# Minibinder variants against ribosomal protein bS16

The starting design was a 78-residue minibinder that took up no reliable position on its target, the small ribosomal subunit protein bS16 from Bdellovibrionota. All structures and effects described here were computed, and none was confirmed by experiment.

Target sequence: MVKIRLSRGGRKNSPIFTIVATSSRNSATGKFIERLGKYDPRSENILANIKTDRIAYWLGTGAELSDSVSSLFKKHKIDIK

Starting design: SEEEREALAQRYLLRADDLIEATVKRARKEGRPATEEEKDSIMNALVKEMVEKHGFNEDEIEEFILSFRIIWSIPVNQ

Structure prediction before any mutation:
């Protein structure tokens, strides 16, 4: 089962998150299938490089957005459909 | 290894995200905001396990708490 979730990156005291497609089996290892975008809470461009076509593809296969990703997309008016 | 510790810390953030989601959804169903007590309960339980089971140091815990607060703020501020 694939879930689209936030993955922590960035530097000490400066977290930046990557929006990633992950398998439920890979959650224990922290590895991901595909990078789908970037969330930087400190940037003026808070959501960057959002691959809406790839996100739509994964959702079409039955993948789910985590509540965090879903809330971010709603707040910043990202339309995937 | 350093990669294994990073992966383990990421695993704890994923658990945090799942627990935050459940807590916020329950509060929404009850028509109330999620509380600071609910936040602290999740955060403190995960930190305790990170320290006691895996020996995470202060710097690693501070990085987890920083990321936890950011993730908490996303659904709670909706």
């Amino acid at each position: 089962m694939v879930k689209i979730r936030l993955s922590r990156g960035g530097r000490k005291n400066s977290p930046i998150f990557t929006i990633v497609a992950t398998s439920s089996r890979n959650s224990a290892t922290g590895k991901f299938i595909e990078r789908l975008g970037k969330y930087d809470p400190r940037s003026e461009n808070i959501l960057a490089n959002i691959k809406t076509d790839r996100i739509a593809y994964w959702l079409g296969t039955g993948a789910e957005l985590s509540d965090s990703v879903s809330s971010l997309f709603k707040k910043h008016k990202i339309d995937i459909k | 290894s350093e990669e294994e510790r990073e992966a383990l810390a990421q695993r704890y953030l994923l658990r945090a995200d799942d627990l935050i989601e459940a807590t916020v959804k329950r509060a929404r169903k009850e028509g109330r905001p999620a509380t600071e007590e609910e936040k602290d309960s999740i955060m403190n339980a995960l930190v305790k396990e990170m320290v006691e089971k895996h020996g995470f140091n202060e710097d690693e815990i501070e990085e987890f708490i920083l990321s936890f607060r950011i993730i908490w703020s996303i659904p709670v501020n909706q």

Each variant was made from the parent, the best design up to that point, and compared with it. Edits always refer to the binder.

Variant 1. E63D shortened an acidic side chain in helix 3, whose contacts could not be assigned in the uncertain starting pose. Predicted affinity increased, and the variant became the parent. D63 formed a salt bridge with target R8, lay against target K12 and hydrogen-bonded to the backbone of target N13. The shorter side chain may have placed its negative charge well for this basic patch.

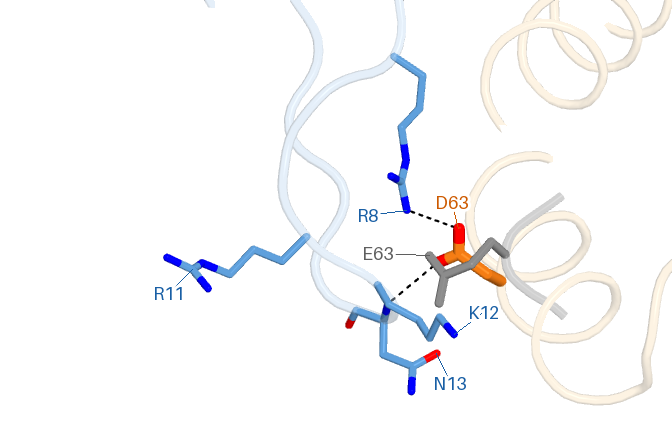
E63D beside target R8, R11, K12 and N13, with the old side chain in gray, the new one in orange and target residues in blue. These views use one predicted model apiece and draw its polar contacts as dashes; the description keeps to bonds found in a majority of the models.

Variant 2. L14F replaced a helix 1 leucine that touched target R5 and S27 and made a backbone hydrogen bond to R5. Computed binding went up, and the edit was kept. F14 preserved those contacts and added target S7 and G30, probably because the broad ring covered more of this surface. Nearby, binder Q10 also settled against S7 and G30, and binder D18 gained a salt bridge with target K3, although binder D17 lost one with R5.

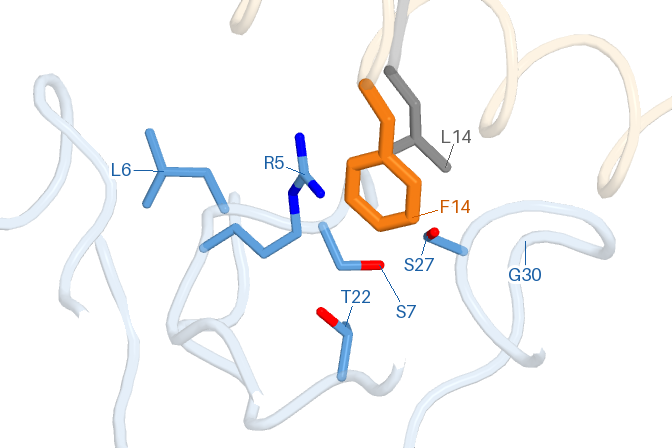
L14F with target R5, S7, T22, S27 and G30.

Variant 3. D59E lengthened a helix 3 aspartate that rested on target K12 and formed a salt bridge with it. Predicted affinity stayed about level, so the parent was retained. E59 had no persistent contact with the target, which suggested that this charge pair had contributed little.

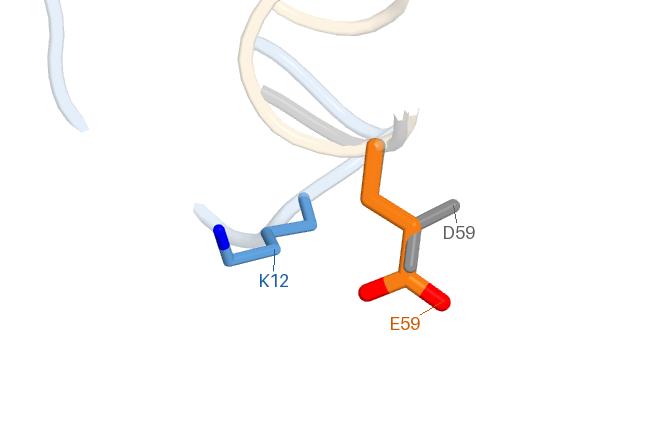
D59E with target K12.

Variant 4. D18N removed the charge from a helix 1 residue that made salt bridges with target K3 and R5. The edit was predicted to impair binding severely and was dropped. N18 managed only a hydrogen bond to R5, and binder E21 and D63 each lost a contact. Since asparagine is nearly the same size as aspartate, the likely cause was the missing negative charge beside two basic side chains.

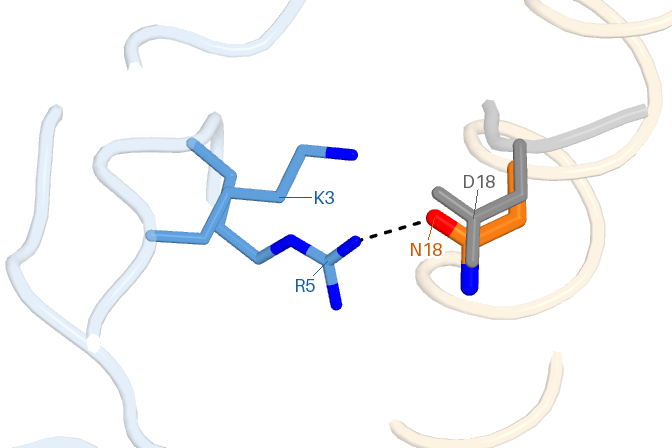
D18N with target K3 and R5.

Variant 5. L66Y put a tyrosine in helix 3, where leucine lay against target N13 and P15. Computed binding went down, and the parent stood. Y66 touched the same two residues, while binder I70 lost contact with target P41 and binder Q78 reached target S71. The larger, more polar ring may have fitted this loop less well, though the contacts gave no clear explanation.

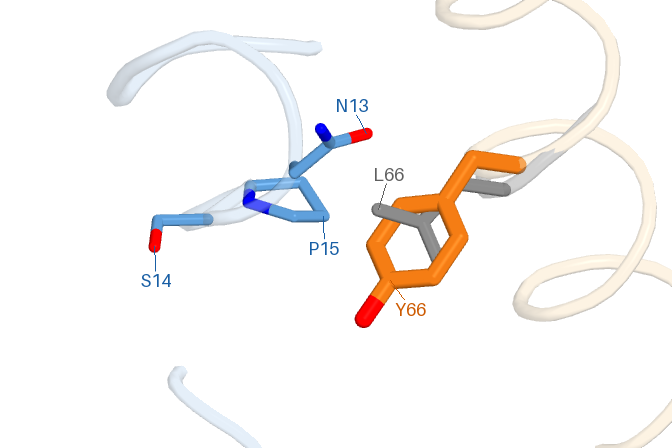
L66Y with target N13, S14 and P15.

Variant 6. R11W exchanged a helix 1 arginine that touched target A28 and T29 and hydrogen-bonded to the A28 backbone. There was little change in predicted affinity, and the edit was not adopted. W11 kept only the packing against A28, so the hydrogen bond appeared to be dispensable.

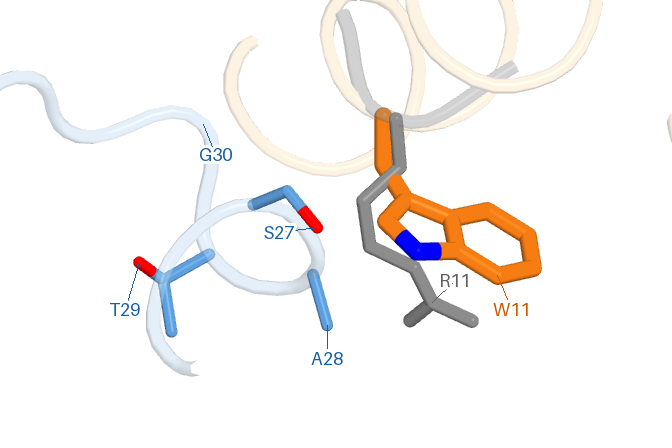
R11W with target S27, A28, T29 and G30.

Variant 7. S67D introduced a charge at a helix 3 serine that hydrogen-bonded to target R8 and touched target F17. Predicted affinity decreased, and serine was retained. D67 of the binder did form a salt bridge with R8, and it still touched F17. However, binder D63 already paired with R8 in the parent, and a second carboxylate beside an aromatic ring may have cost more in lost hydration than it returned.

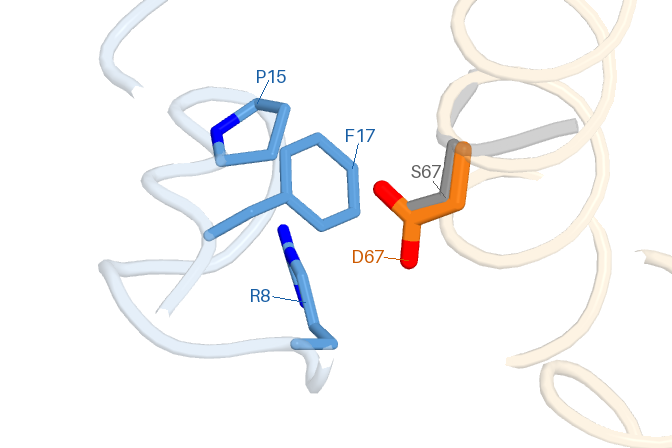
S67D with target R8, P15 and F17.

Variant 8. L66R placed a long, basic side chain where leucine met target N13 and P15. This was predicted to impair binding, leaving the parent in place. R66 kept both contacts and added a hydrogen bond to the N13 backbone, but binder D63 no longer lay against target K12. Taken with L66Y, the result suggested that this site preferred a compact nonpolar residue to a larger, more polar one.

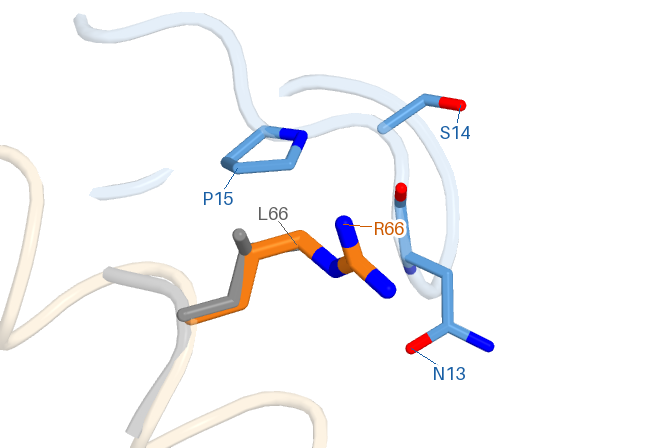
L66R with target N13, S14 and P15.

Variant 9. R11L substituted leucine for the arginine that contacted target A28 and T29. Computed binding held steady, and the parent did not change. Like tryptophan, L11 touched only A28, again implying that the arginine's charge and reach mattered little.

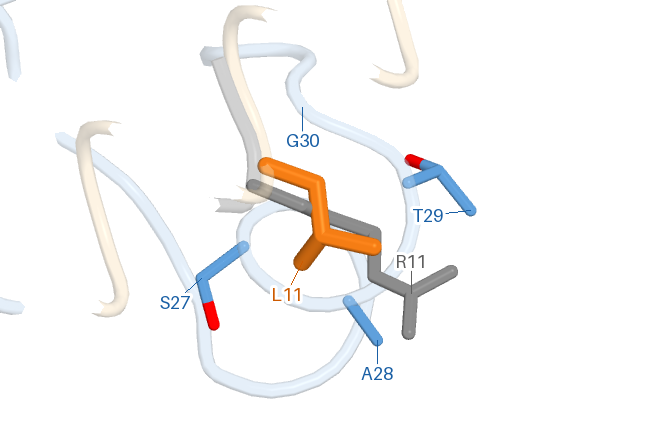
R11L with target S27, A28, T29 and G30.

Variant 10. F14D put a small acid in place of the ring that covered target R5, S7, S27 and G30. Predicted affinity decreased, so F14 stayed. D14 touched only R5, and binder Q10 lost its hydrogen bond to S7 and its contact with G30. Binder D17 regained a salt bridge with R5, evidently without making up the loss. The order of phenylalanine over both leucine and aspartate pointed to surface coverage as the main need here.

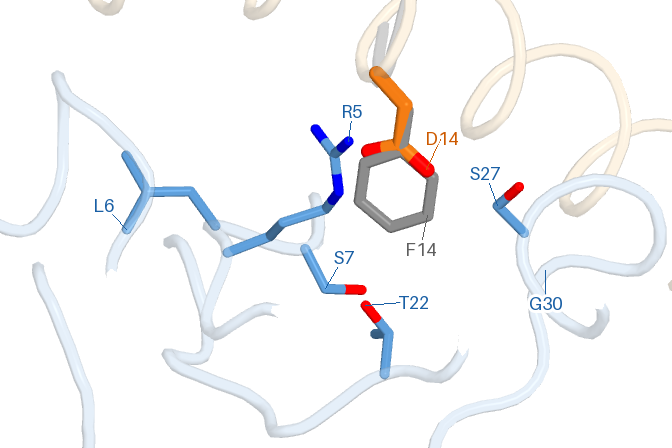
F14D with target R5, S7, T22, S27 and G30.

Variant 11. K25P placed a proline in helix 1, at a lysine that only grazed target D67. Computed binding went down sharply, and the variant was discarded. P25 made no lasting target contact, and the interface rearranged: binder I74 left target Y39 and L72, while binder I20, I71 and W72 found new partners. Proline cannot donate a helical backbone hydrogen bond, so distortion of the helix was a likelier cause than loss of the lysine's marginal contact.

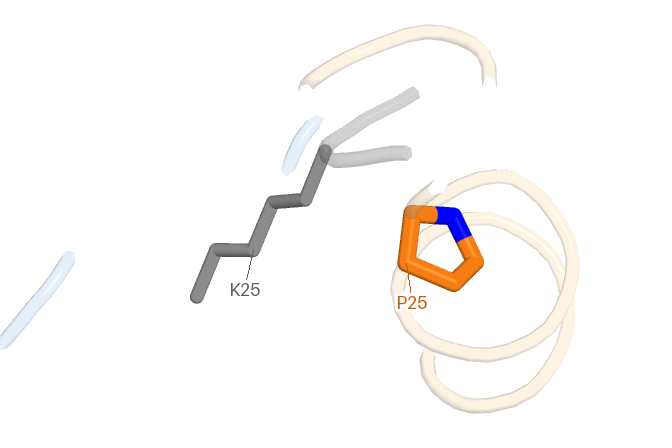
K25P, with the old binder laid onto the new pose and no target residue close enough to draw.

Variant 12. D17L made a helix 1 position nonpolar, replacing an aspartate that hydrogen-bonded to target S68. The edit was predicted to impair binding and was not carried forward. L17 lay against target L6 instead. That hydrophobic contact apparently did not compensate for losing the hydrogen bond and a negative charge near target R5.

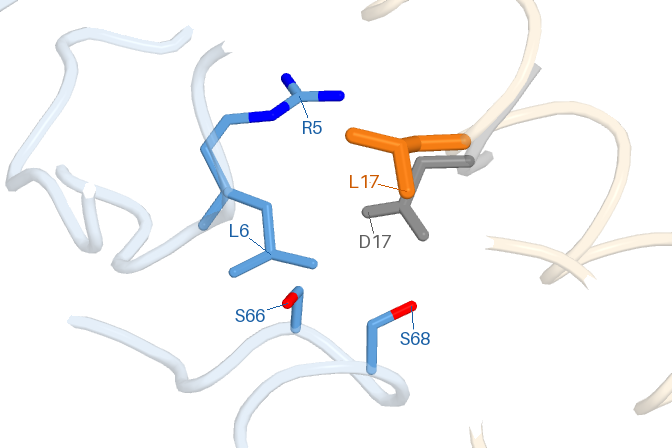
D17L with target R5, L6, S66 and S68.

Variant 13. P75L replaced a helix 3 proline that made only glancing contact with target S71. Predicted affinity increased, and this variant became the parent. L75 packed against target D67 and S68. In the adjusted pose, binder K25 formed a salt bridge with target D67 and binder F14 reached target T22, while binder E21 lost its salt bridge with target K3. Leucine probably offered more contact surface and may also have allowed a more regular helix.

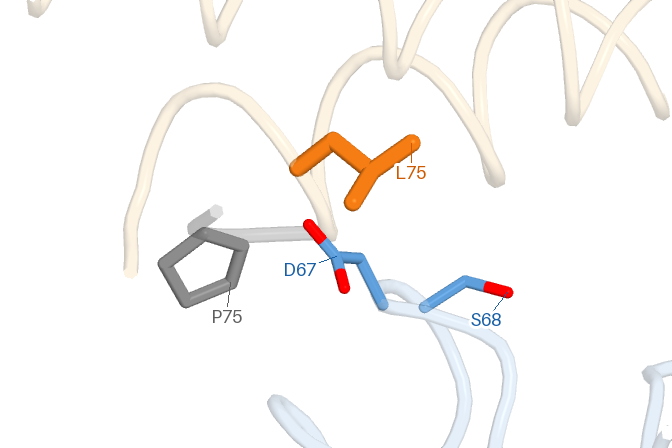
P75L with target D67 and S68, the old binder laid onto the new pose.

Variant 14. Q10N shortened a helix 1 glutamine that touched target S7 and G30 and hydrogen-bonded to S7 and the backbone of target R8. Computed binding went up, and the edit joined the parent. N10 kept all these interactions and also packed against R8. Binder A7 came into contact with G30, and binder L13 with target F17, suggesting that the shorter amide let the helix sit closer.

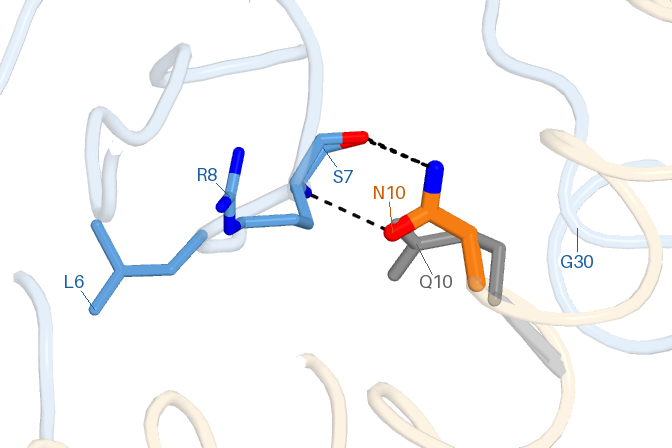
Q10N with target L6, S7, R8 and G30.

Variant 15. R11K swapped one basic residue for another at a position that, in this parent, touched only target A28. Predicted affinity was essentially unchanged, and arginine remained. K11 made the same contact, consistent with the tolerance seen for tryptophan and leucine.

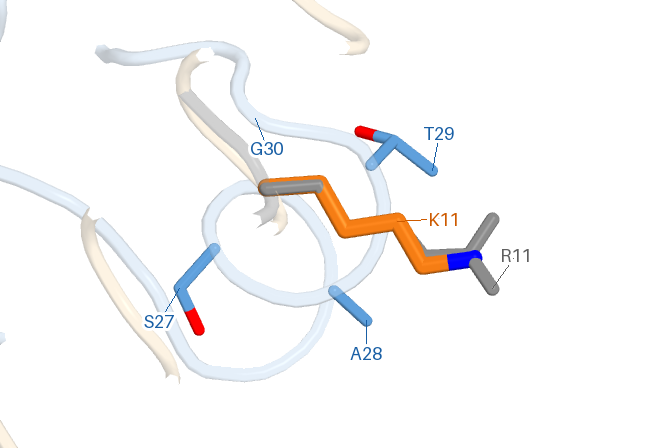
R11K with target S27, A28, T29 and G30.

Variant 16. E6R reversed the charge of a helix 1 glutamate that barely reached target R8 and G9. The edit was predicted to leave binding much as it was, and the parent was kept. R6 brought a positive charge close to R8; binder R11 regained its hydrogen bond to the target A28 backbone, and binder A7 left target G30. At this peripheral site, any repulsion was probably weak or offset.

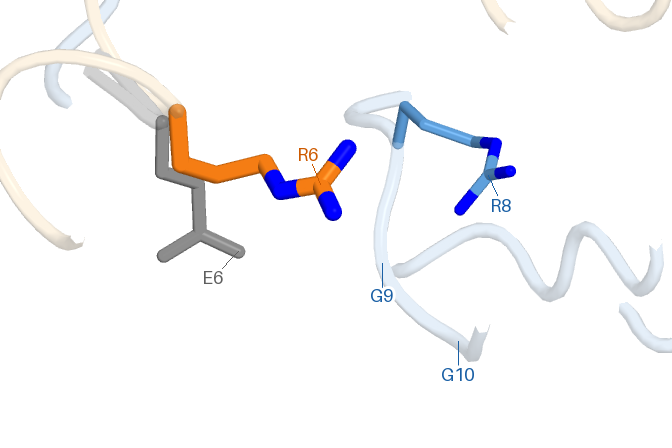
E6R with target R8, G9 and G10.

The best design was variant 14, carrying Q10N/L14F/E63D/P75L. Its predicted binding was far better than that of the start, and its interface was modelled with confidence.

Final design: SEEEREALANRYLFRADDLIEATVKRARKEGRPATEEEKDSIMNALVKEMVEKHGFNEDEIEDFILSFRIIWSILVNQ

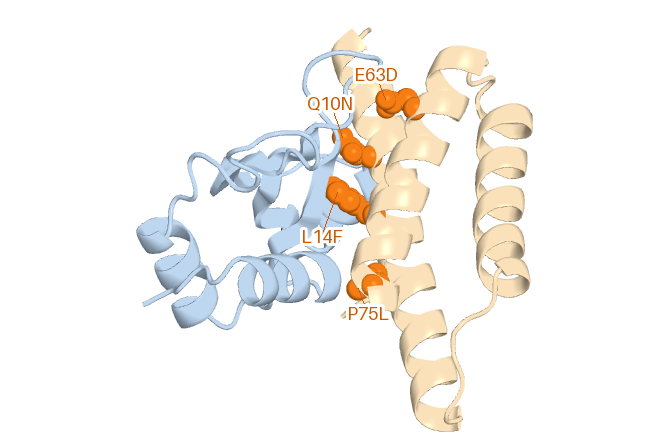
The whole final complex, with the target in pale blue, the binder in pale orange and side chains that differ from the start as orange spheres.

The predictions favored an interface carried by helices 1 and 3. On helix 1, they called for a short amide at position 10 against target S7 and R8, an aromatic ring at 14 over the surface from target R5 to G30, an aspartate at 17 for target S68 and, especially, a negative charge at 18 for target K3 and R5. On helix 3, they favored aspartate at 63 and a small neutral serine at 67, both meeting target R8, with leucine at 66 on target P15 and at 75 beside target D67 and S68. Binder L13, I70 and I71 on target F17, and I74 on target Y39 and L72, supplied further nonpolar contact but were never varied.

Positions 6, 11 and 59 tolerated the edits tried. The predictions argued against proline at 25 or 75, removing the acids at 17 or 18, an acid at 14 or 67, and large polar residues at 66, even when an edit brought a new hydrogen bond or salt bridge.